# Design review: an antibody Fv against ZapA

The starting design is an antibody Fv with no reliably predicted position on its target, the cell division protein ZapA from Colwelliaceae.

Target sequence: MSQHTVTINVANKRLKVACPAGNESALLQAASEINKRLEQDAKKKFSTKTVEQSLVMMSLNLAHDLIQARNEQEQERERMQSKIELLQATIEQAVNRTKSA

Starting design: VH: EVQLVQSGAEVKKPGASVKVSCKASGYTFTDDHMHWVRQAPGQGLEWIGGIDPEDLQRVYRRKFQGRVTMTADTSTSTVYMELSSLRSEDTAVYYCARHRYKVGMDVWGQGTLVTVSS VL: DVQVTQSPSSLSASVGDRVTITCRSSQSLVSILGKNKLSWYLHKPGKAPQLLIYEASNRASGVPDRFSGSGSGTDFTLTISSLQPEDFATYYCMQDKSRPDTFGQGTKVEIK

A model of the two together, with the target as the first chain:
Amino acid sequence: MSQHTVTINVANKRLKVACPAGNESALLQAASEINKRLEQDAKKKFSTKTVEQSLVMMSLNLAHDLIQARNEQEQERERMQSKIELLQATIEQAVNRTKSA
Amino acid sequence: EVQLVQSGAEVKKPGASVKVSCKASGYTFTDDHMHWVRQAPGQGLEWIGGIDPEDLQRVYRRKFQGRVTMTADTSTSTVYMELSSLRSEDTAVYYCARHRYKVGMDVWGQGTLVTVSS
Amino acid sequence: DVQVTQSPSSLSASVGDRVTITCRSSQSLVSILGKNKLSWYLHKPGKAPQLLIYEASNRASGVPDRFSGSGSGTDFTLTISSLQPEDFATYYCMQDKSRPDTFGQGTKVEIK
């Protein structure tokens, strides 16, 4: 497995991160999402949150969004499996009808 | 054109309350914060507090906590600042200002003179 | 609370002079996104304050290019490269990195 070190900027910090080859774009997208969320939080706040508090709250929100996305993915998988089973039953009915004839 | 138009000058006795209005036009009222700043005679600018019209969160400078109340009416695009238990040292010109993220207070009202005298 | 202190408190200058005003903060004004949350305002008696500079160095819309801002962290400077008659006023720095927002004491620029 080939790994490269990529430098990213997150929360005004320069980080060197080990990155499997081919994952650089995904890593940069993740850094961009974090910075976007930090800017949205900074735009809205009337609080005196520290940098640490802002990152903790953002981490909680990201974990919640991840859980939500996993639930949606599982619901979509279940819905697609139901469609496959219905299609299979329909094909089996058609095949049995032609054999009986 | 972005404008902030404040209510007229007020003369009050010590112990009374004053409510100053600030009507906004020319931008989406709920996009930006509204802050209040005052200047007493011979003094510099003093930040009083601010309100976010979107969710009605408020922050007040500690010295005004308990005496100041800021409200917003989105149907009229108007912010109000009420200062109670007035003292002679509250005599000042009171300004509202739109506070935009990144830019700061880029548009100011014309000011409202509040005079507290016995 | 974050305090900002201006220097000098006042100065006398002639039209055409280069004027420099400093603002020092009790804490770093660098935000989580790396921006210096320091702005400069001009204020004349009987008029509303006017924003000149935001995020330490960006000129606000309509502000002449003789006004410039510099500095980062805790030390900031407003420079007027060639003072004009309309520039005689009081100048304030303000930090909005941390609530409550705080203004400097002001610097009065007077005609010599």

Every structure and binding outcome here is computed, and none comes from a measurement. The prefixes H: and L: mark the binder's heavy and light chains, each numbered sequentially. Each variant is built from the best design so far, called the parent.

## 1. H:H33A, H:Q57E, L:I32K, L:L33N

These substitutions remove a CDR-H1 imidazole, add an acid to CDR-H2 and make two hydrophobic CDR-L1 positions polar. None of the old residues has assignable contacts. Against the parent, the variant loses on predicted affinity. Its placement is also uncertain, so contacts cannot explain the loss.

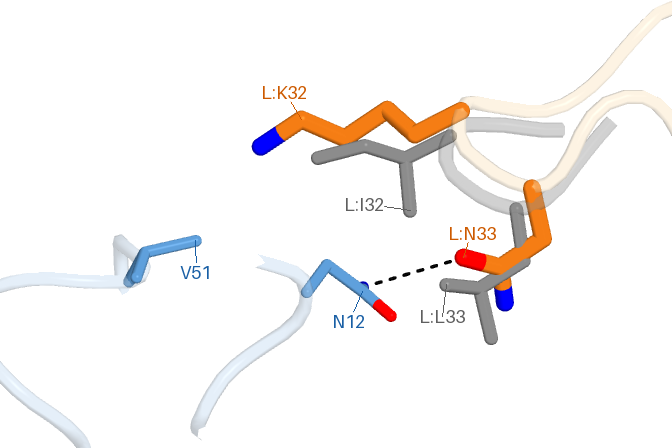
L:I32K and L:L33N, with the old binder laid onto the new pose, old side chains in gray, new ones in orange and target Asn12 and Val51 in blue. Throughout, dashed lines are the polar contacts of just the one model drawn; the description keeps to bonds found in a majority of the models.

## 2. H:Y101Q, L:L33H, L:G34L, L:R99F

CDR-H3 gives up an aromatic ring, CDR-L3 gains one, and CDR-L1 trades leucine and glycine for histidine and leucine, all at positions with unknown partners. The set is predicted to underperform the parent. No dependable binding mode emerges to say why.

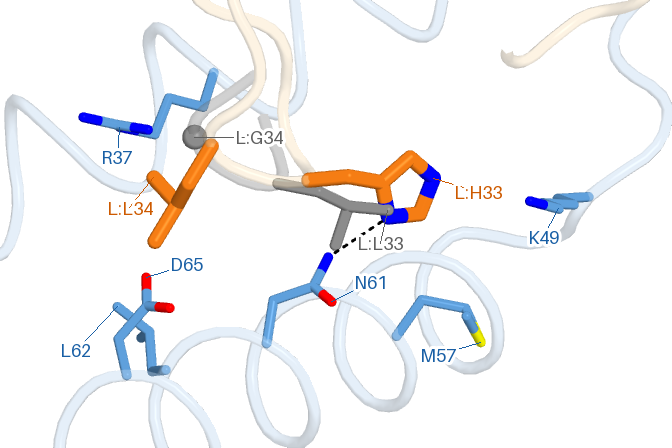
L:L33H and L:G34L with target Arg37, Lys49, Met57 and Asn61, the old binder laid onto the new pose.

## 3. L:V30I

L:Val30, a CDR-L1 residue with no established contacts, grows by one carbon. In the prediction, the variant looks like neither a better nor a worse binder than the parent. Its position remains unresolved, and valine stays.

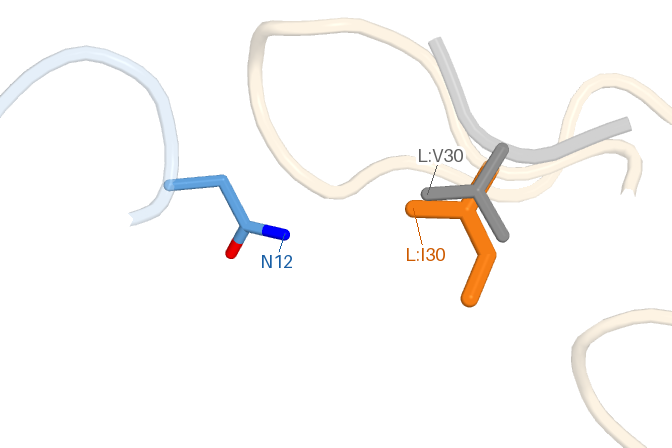
L:V30I with target Asn12.

## 4. H:Q57E, H:R100D, L:I32S, L:L33N

Two acids enter the heavy chain, and two hydrophobic CDR-L1 residues become small and polar. What the originals touch is unknown. With these in place, predicted binding falls. The complex is too uncertain to support a structural explanation.

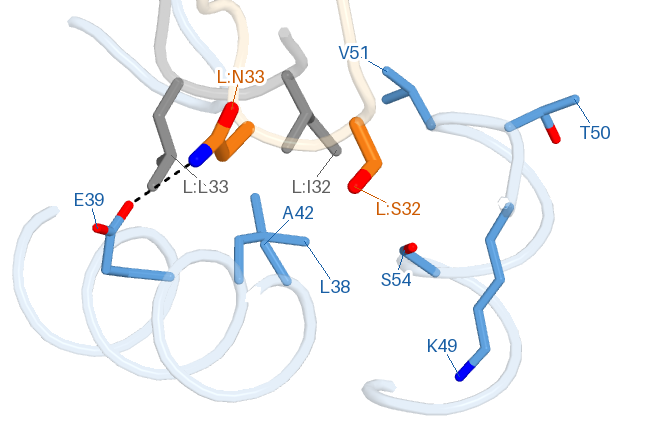
L:I32S and L:L33N with target Leu38, Glu39, Ala42 and Val51.

## 5. L:I32W, L:S98N

L:Ile32 becomes a bulky tryptophan and L:Ser98, in CDR-L3, an asparagine; neither has a defined partner in the parent. In a word, the predicted result is worse. The variant finds no convincing placement, leaving the cause open.

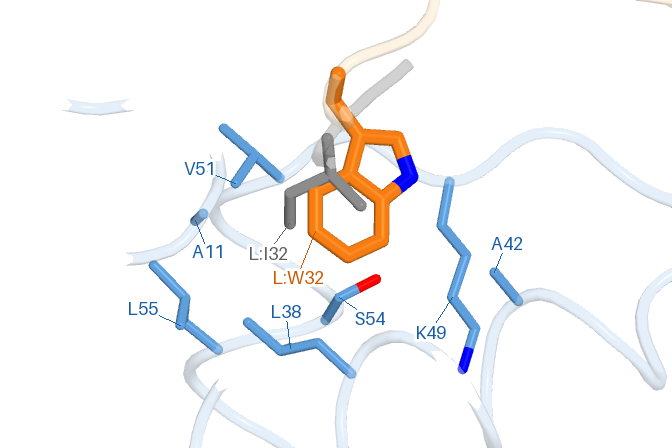
L:I32W with target Ala11, Leu38, Val51 and Leu55.

## 6. L:I32E, L:S98G

The same two residues become glutamate and glycine. Toward the target, this variant is predicted to be by far the stronger binder, and it becomes the parent.

The Fv now takes a defined position. L:Glu32 lies against target Val51 and hydrogen-bonds to its backbone. That target residue sits where a loop enters a helix, a place where an exposed backbone NH could suit a carboxylate. L:Gly98 makes no consistent contact, though it may let CDR-L3 bend more freely. The two contributions cannot be separated here.

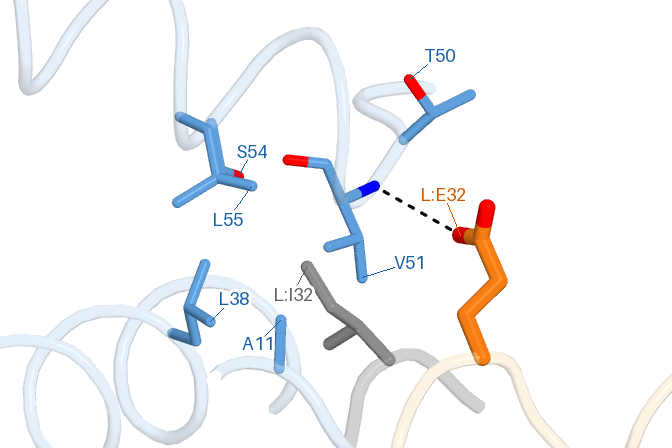
L:I32E with target Ala11, Leu38, Thr50 and Val51.

## 7. H:Q57L, H:R100S, H:K102R, L:E32V

In the parent, H:Gln57 grazes target Phe46 and Ser47, H:Arg100 has no stable partner, H:Lys102 forms a salt bridge with target Glu39, and L:Glu32 bonds to the target Val51 backbone. The variant loses heavily on predicted affinity.

The defined binding mode disappears. Valine's side chain cannot make the glutamate's hydrogen bond, which is a plausible cause, although any of the other substitutions may contribute.

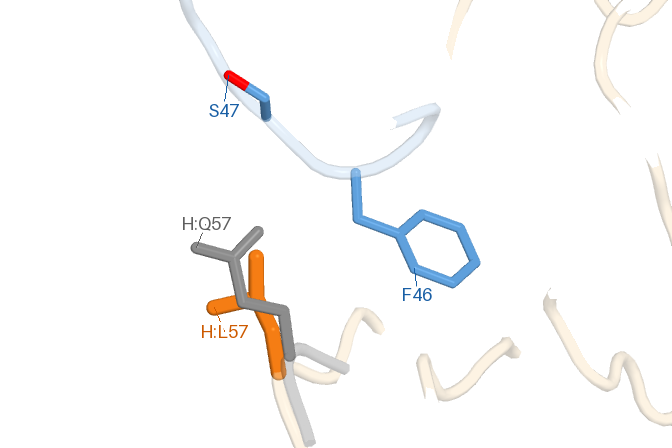
H:Q57L with target Phe46 and Ser47, the variant laid onto the earlier design's pose.

## 8. L:L33N

L:Leu33, which rests against target Leu38 and Val51, becomes asparagine. The substitution is predicted to underperform the parent by a wide margin.

The Fv can no longer be placed reliably. Asparagine is close to leucine in size but polar, so the likely problem is an amide facing a hydrophobic patch on the target's helices.

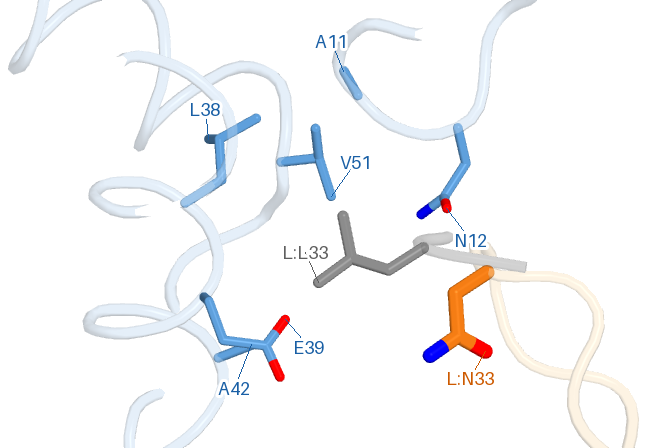
L:L33N with target Ala11, Leu38, Glu39 and Val51.

## 9. L:K35H

Histidine replaces L:Lys35, a CDR-L1 residue with no persistent target contact. The variant looks like a better binder in the prediction and becomes the parent.

L:His35 sits against target Glu39 and hydrogen-bonds to it, while L:Leu33 extends its contacts to target Ala11 and Glu39. The salt bridge from H:Lys102 to that glutamate is lost. A compact ring probably presents a hydrogen-bond donor more precisely than a flexible lysine does.

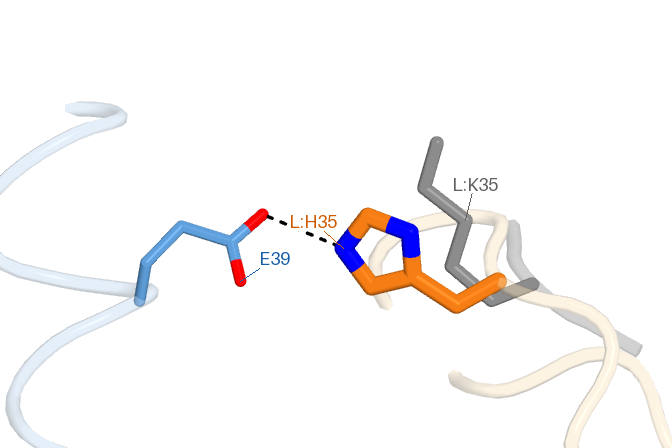
L:K35H with target Glu39.

## 10. H:I51V, H:D55I, L:L33I, L:D96N

H:Ile51 brushes target Phe46, H:Asp55 pairs with target Lys44, and L:Asp96 bonds through its backbone to target Lys45. L:Leu33 fits among target Ala11, Leu38, Glu39 and Val51. With all four replaced, predicted binding falls sharply.

No trustworthy placement survives. Removing two acids near target lysines may weaken electrostatic attraction, and isoleucine's branching may not fit the leucine site, but neither effect is isolated.

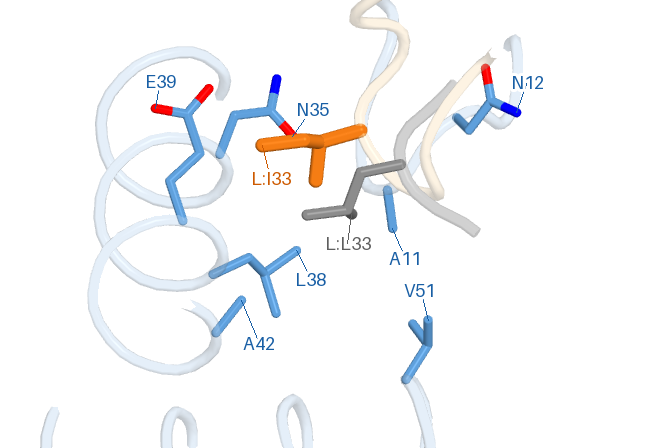
L:L33I with target Ala11, Leu38, Glu39 and Val51.

## 11. H:Q57L

H:Gln57, in light contact with target Phe46 and Ser47, becomes leucine. The predicted effect is best summed up as neutral, and the parent stays.

H:Leu57 settles against target Phe46, and H:His33 gains a hydrogen bond to the target Lys45 backbone. Leucine is a reasonable neighbour for an aromatic ring, but the added contacts bring no evident advantage.

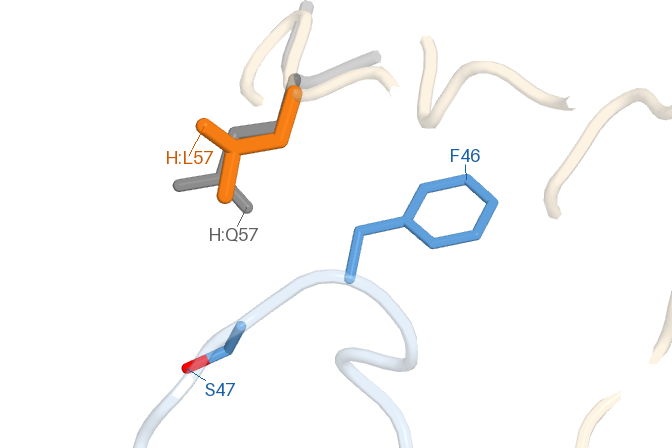
H:Q57L with target Phe46 and Ser47.

## 12. H:I51L, L:S31Y

Both old residues are marginal contacts: H:Ile51 with target Phe46, and L:Ser31 with target Asn12. Compared with its parent, the variant is predicted to be much the weaker binder.

Its position on the target becomes uncertain. Tyrosine may crowd CDR-L1 beside L:Glu32 and L:Leu33, or the new leucine may reshape CDR-H2. The faint original contacts do not explain so large a loss.

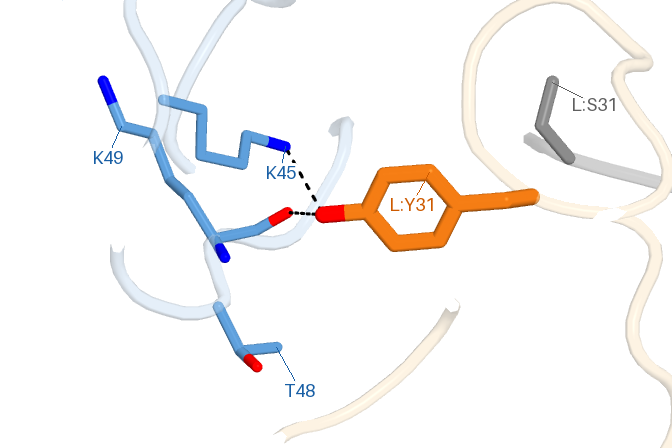
L:S31Y with target Lys45, Thr48 and Lys49.

## 13. L:E32F

Phenylalanine replaces L:Glu32, which touches target Val51 and bonds to its backbone. Against the parent, the variant loses on computed affinity.

The ring contacts target Ala11 and Val51, and H:Gln57 closes onto target Phe46. However, the backbone hydrogen bond is gone, and L:Leu33 loses contact with target Val51. This position appears to benefit more from a well-placed acceptor than from added hydrophobic surface.

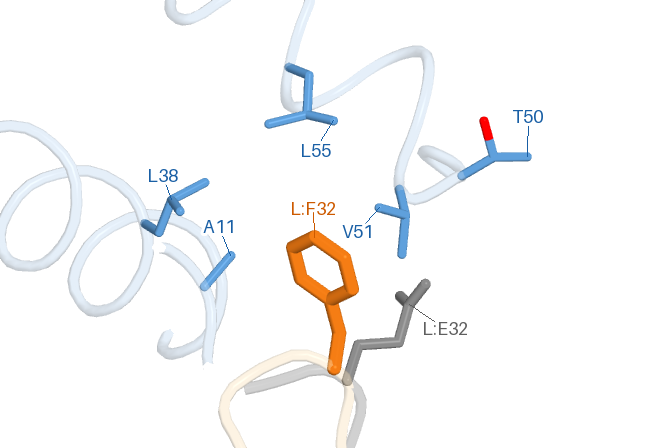
L:E32F with target Ala11, Leu38, Thr50 and Val51.

## 14. H:E54D

H:Glu54 in CDR-H2, salt-bridged to target Lys44, is shortened by one methylene. The substitution is predicted to match the parent and is not carried forward.

H:Asp54 keeps the salt bridge. The flexible target lysine can probably reach either acid.

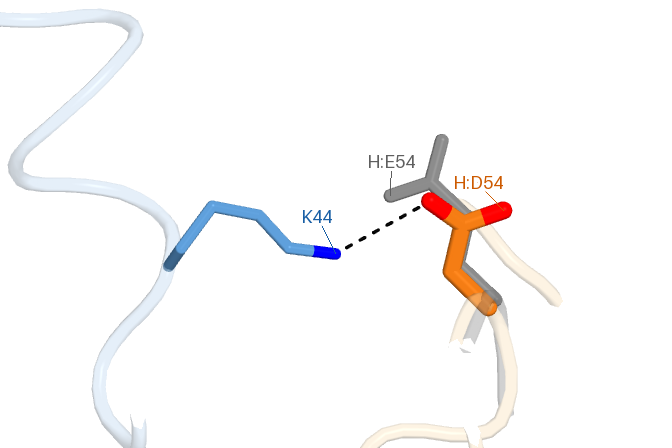
H:E54D with target Lys44.

## 15. H:Y101P

H:Tyr101 in CDR-H3 lies along a target helix, covering Glu39, Ala42 and Lys43 and hydrogen-bonding to the glutamate. With proline in place, modelled binding falls steeply.

H:Pro101 reaches only target Lys43. Losing both the broad ring and its hydroxyl likely accounts for the drop, and proline may also distort the loop.

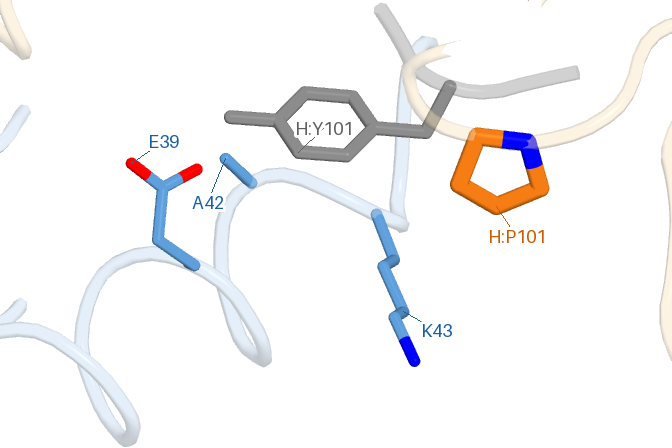
H:Y101P with target Glu39, Ala42 and Lys43.

## 16. H:I51T, H:D52E, H:R58K, L:G34D

H:Asp52 forms a salt bridge with target Lys44. H:Ile51 and H:Arg58 skim target Phe46, and L:Gly34 just reaches target Asn12. The one-word prediction for this set is worse.

H:Glu52 lies against target Lys44 and Phe46 without the salt bridge. H:Thr51 remains marginal, and H:Lys58 has no lasting contact. L:Asp34 meets target Asn12 and H:Gln57 meets target Phe46, while L:Leu33 loses target Ala11. The longer acid may misplace its charge, though the shift in CDR-L1 could matter as much.

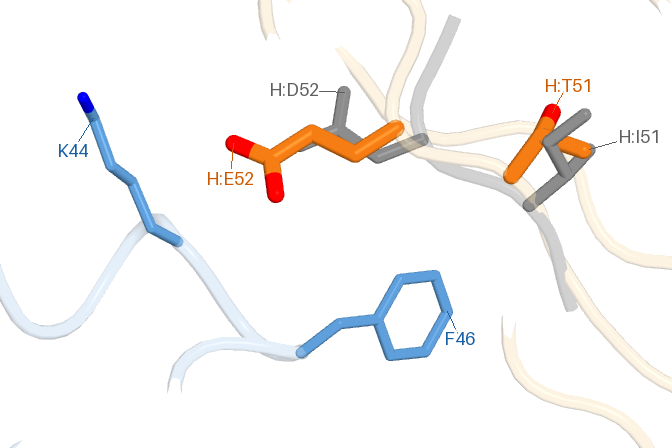
H:D52E and H:I51T with target Lys44 and Phe46.

## 17. H:R58I, H:K102R, L:P100I, L:D101S

H:Arg58 and H:Lys102 only graze target Phe46 and Glu39, respectively. In CDR-L3, L:Pro100 has no regular partner and L:Asp101 forms a salt bridge with target Lys45. The variant is predicted to be the stronger binder and becomes the parent.

H:Arg102 forms a salt bridge with target Glu39, and L:Asp96 takes over the pairing with target Lys45, which L:Ile100 and L:Ser101 only brush. H:Ile58 makes no sustained contact, but its neighbour H:Gln57 now rests on target Phe46 and bonds to the target Ser47 backbone. The gain plausibly reflects this rearranged polar network, with no single substitution shown to be responsible.

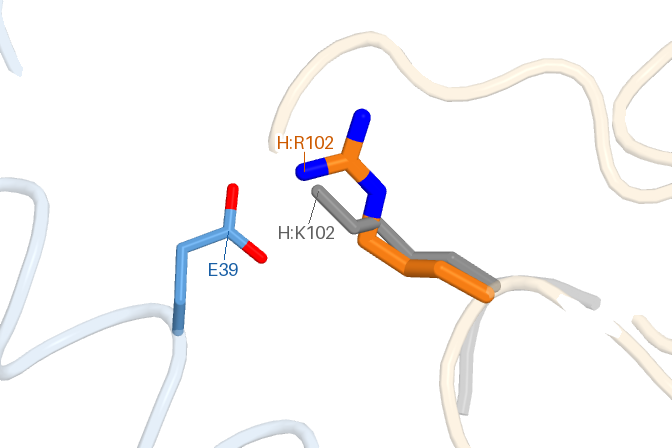
H:K102R with target Glu39.

## 18. L:L33N

Asparagine replaces L:Leu33, which in this parent contacts target Ala11, Leu38, Glu39 and Val51. The variant loses to the parent on predicted affinity.

L:Asn33 keeps only target Glu39, and the H:Arg102 salt bridge to that residue breaks. As in variant 8, a polar amide seems unable to stand in for leucine on the hydrophobic patch.

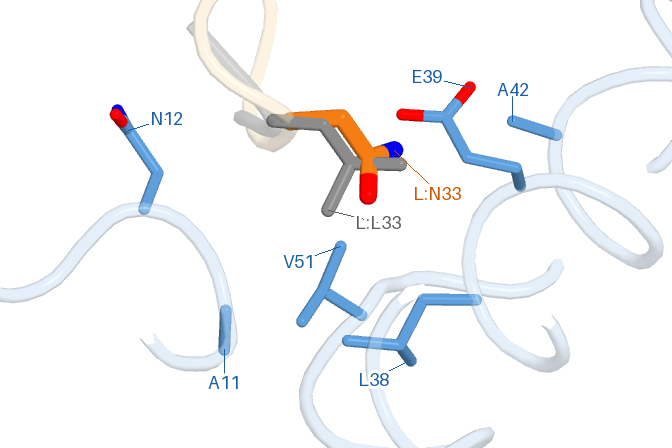
L:L33N with target Ala11, Leu38, Glu39 and Val51.

## The best design and what ZapA wants

Variant 17 is the best overall. It carries H:R58I, H:K102R, L:I32E, L:K35H, L:S98G, L:P100I and L:D101S. It is predicted to bind far better than the starting design, with moderate confidence in the modelled interface.

Final design: VH: EVQLVQSGAEVKKPGASVKVSCKASGYTFTDDHMHWVRQAPGQGLEWIGGIDPEDLQIVYRRKFQGRVTMTADTSTSTVYMELSSLRSEDTAVYYCARHRYRVGMDVWGQGTLVTVSS VL: DVQVTQSPSSLSASVGDRVTITCRSSQSLVSELGHNKLSWYLHKPGKAPQLLIYEASNRASGVPDRFSGSGSGTDFTLTISSLQPEDFATYYCMQDKGRISTFGQGTKVEIK

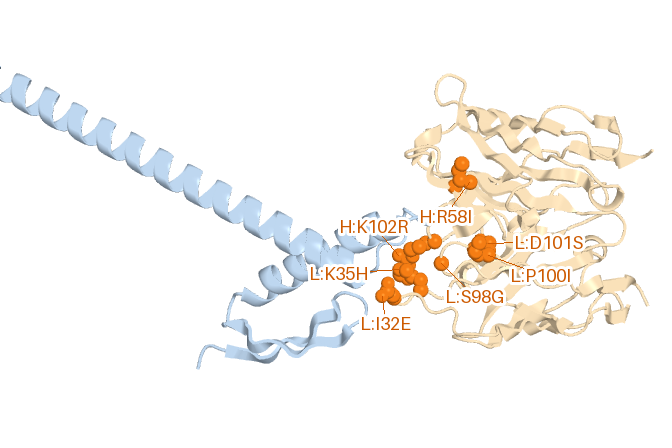
The final complex, with the target in pale blue, the binder in pale orange and side chains that differ from the start as orange spheres.

In CDR-L1, the predictions favor a hydrogen-bond acceptor beside an aliphatic side chain: L:Glu32 for the target Val51 backbone, and L:Leu33 for the patch formed by target Ala11, Leu38 and Val51. Around target Glu39, they favor hydrogen-bond donors and positive charge, supplied by L:His35, H:Tyr101 and H:Arg102, with the tyrosine ring also covering the helix. Single substitutions support all of these except the arginine, which arrives in a group.

On the target's Lys44 to Thr48 loop, the evidence rests more on modelled contacts. Acids meet the lysines: H:Asp52, H:Glu54 and H:Asp55 at target Lys44, and L:Asp96 at target Lys45, which also touches H:His35, H:His99 and the L:Gly98 backbone. Target Phe46 is surrounded by H:His33, H:His35, H:Gln57, H:Val59 and L:Arg99. This region allows some latitude, since H:E54D and H:Q57L are each predicted to be neutral in the parent tested.

The predictions argue most directly against asparagine in place of L:Leu33, phenylalanine in place of L:Glu32 and proline in place of H:Tyr101. Removing the lysine-facing acids, lengthening H:Asp52, changing H:Ile51 and enlarging L:Ser31 also call for caution, although each is tested only alongside other substitutions.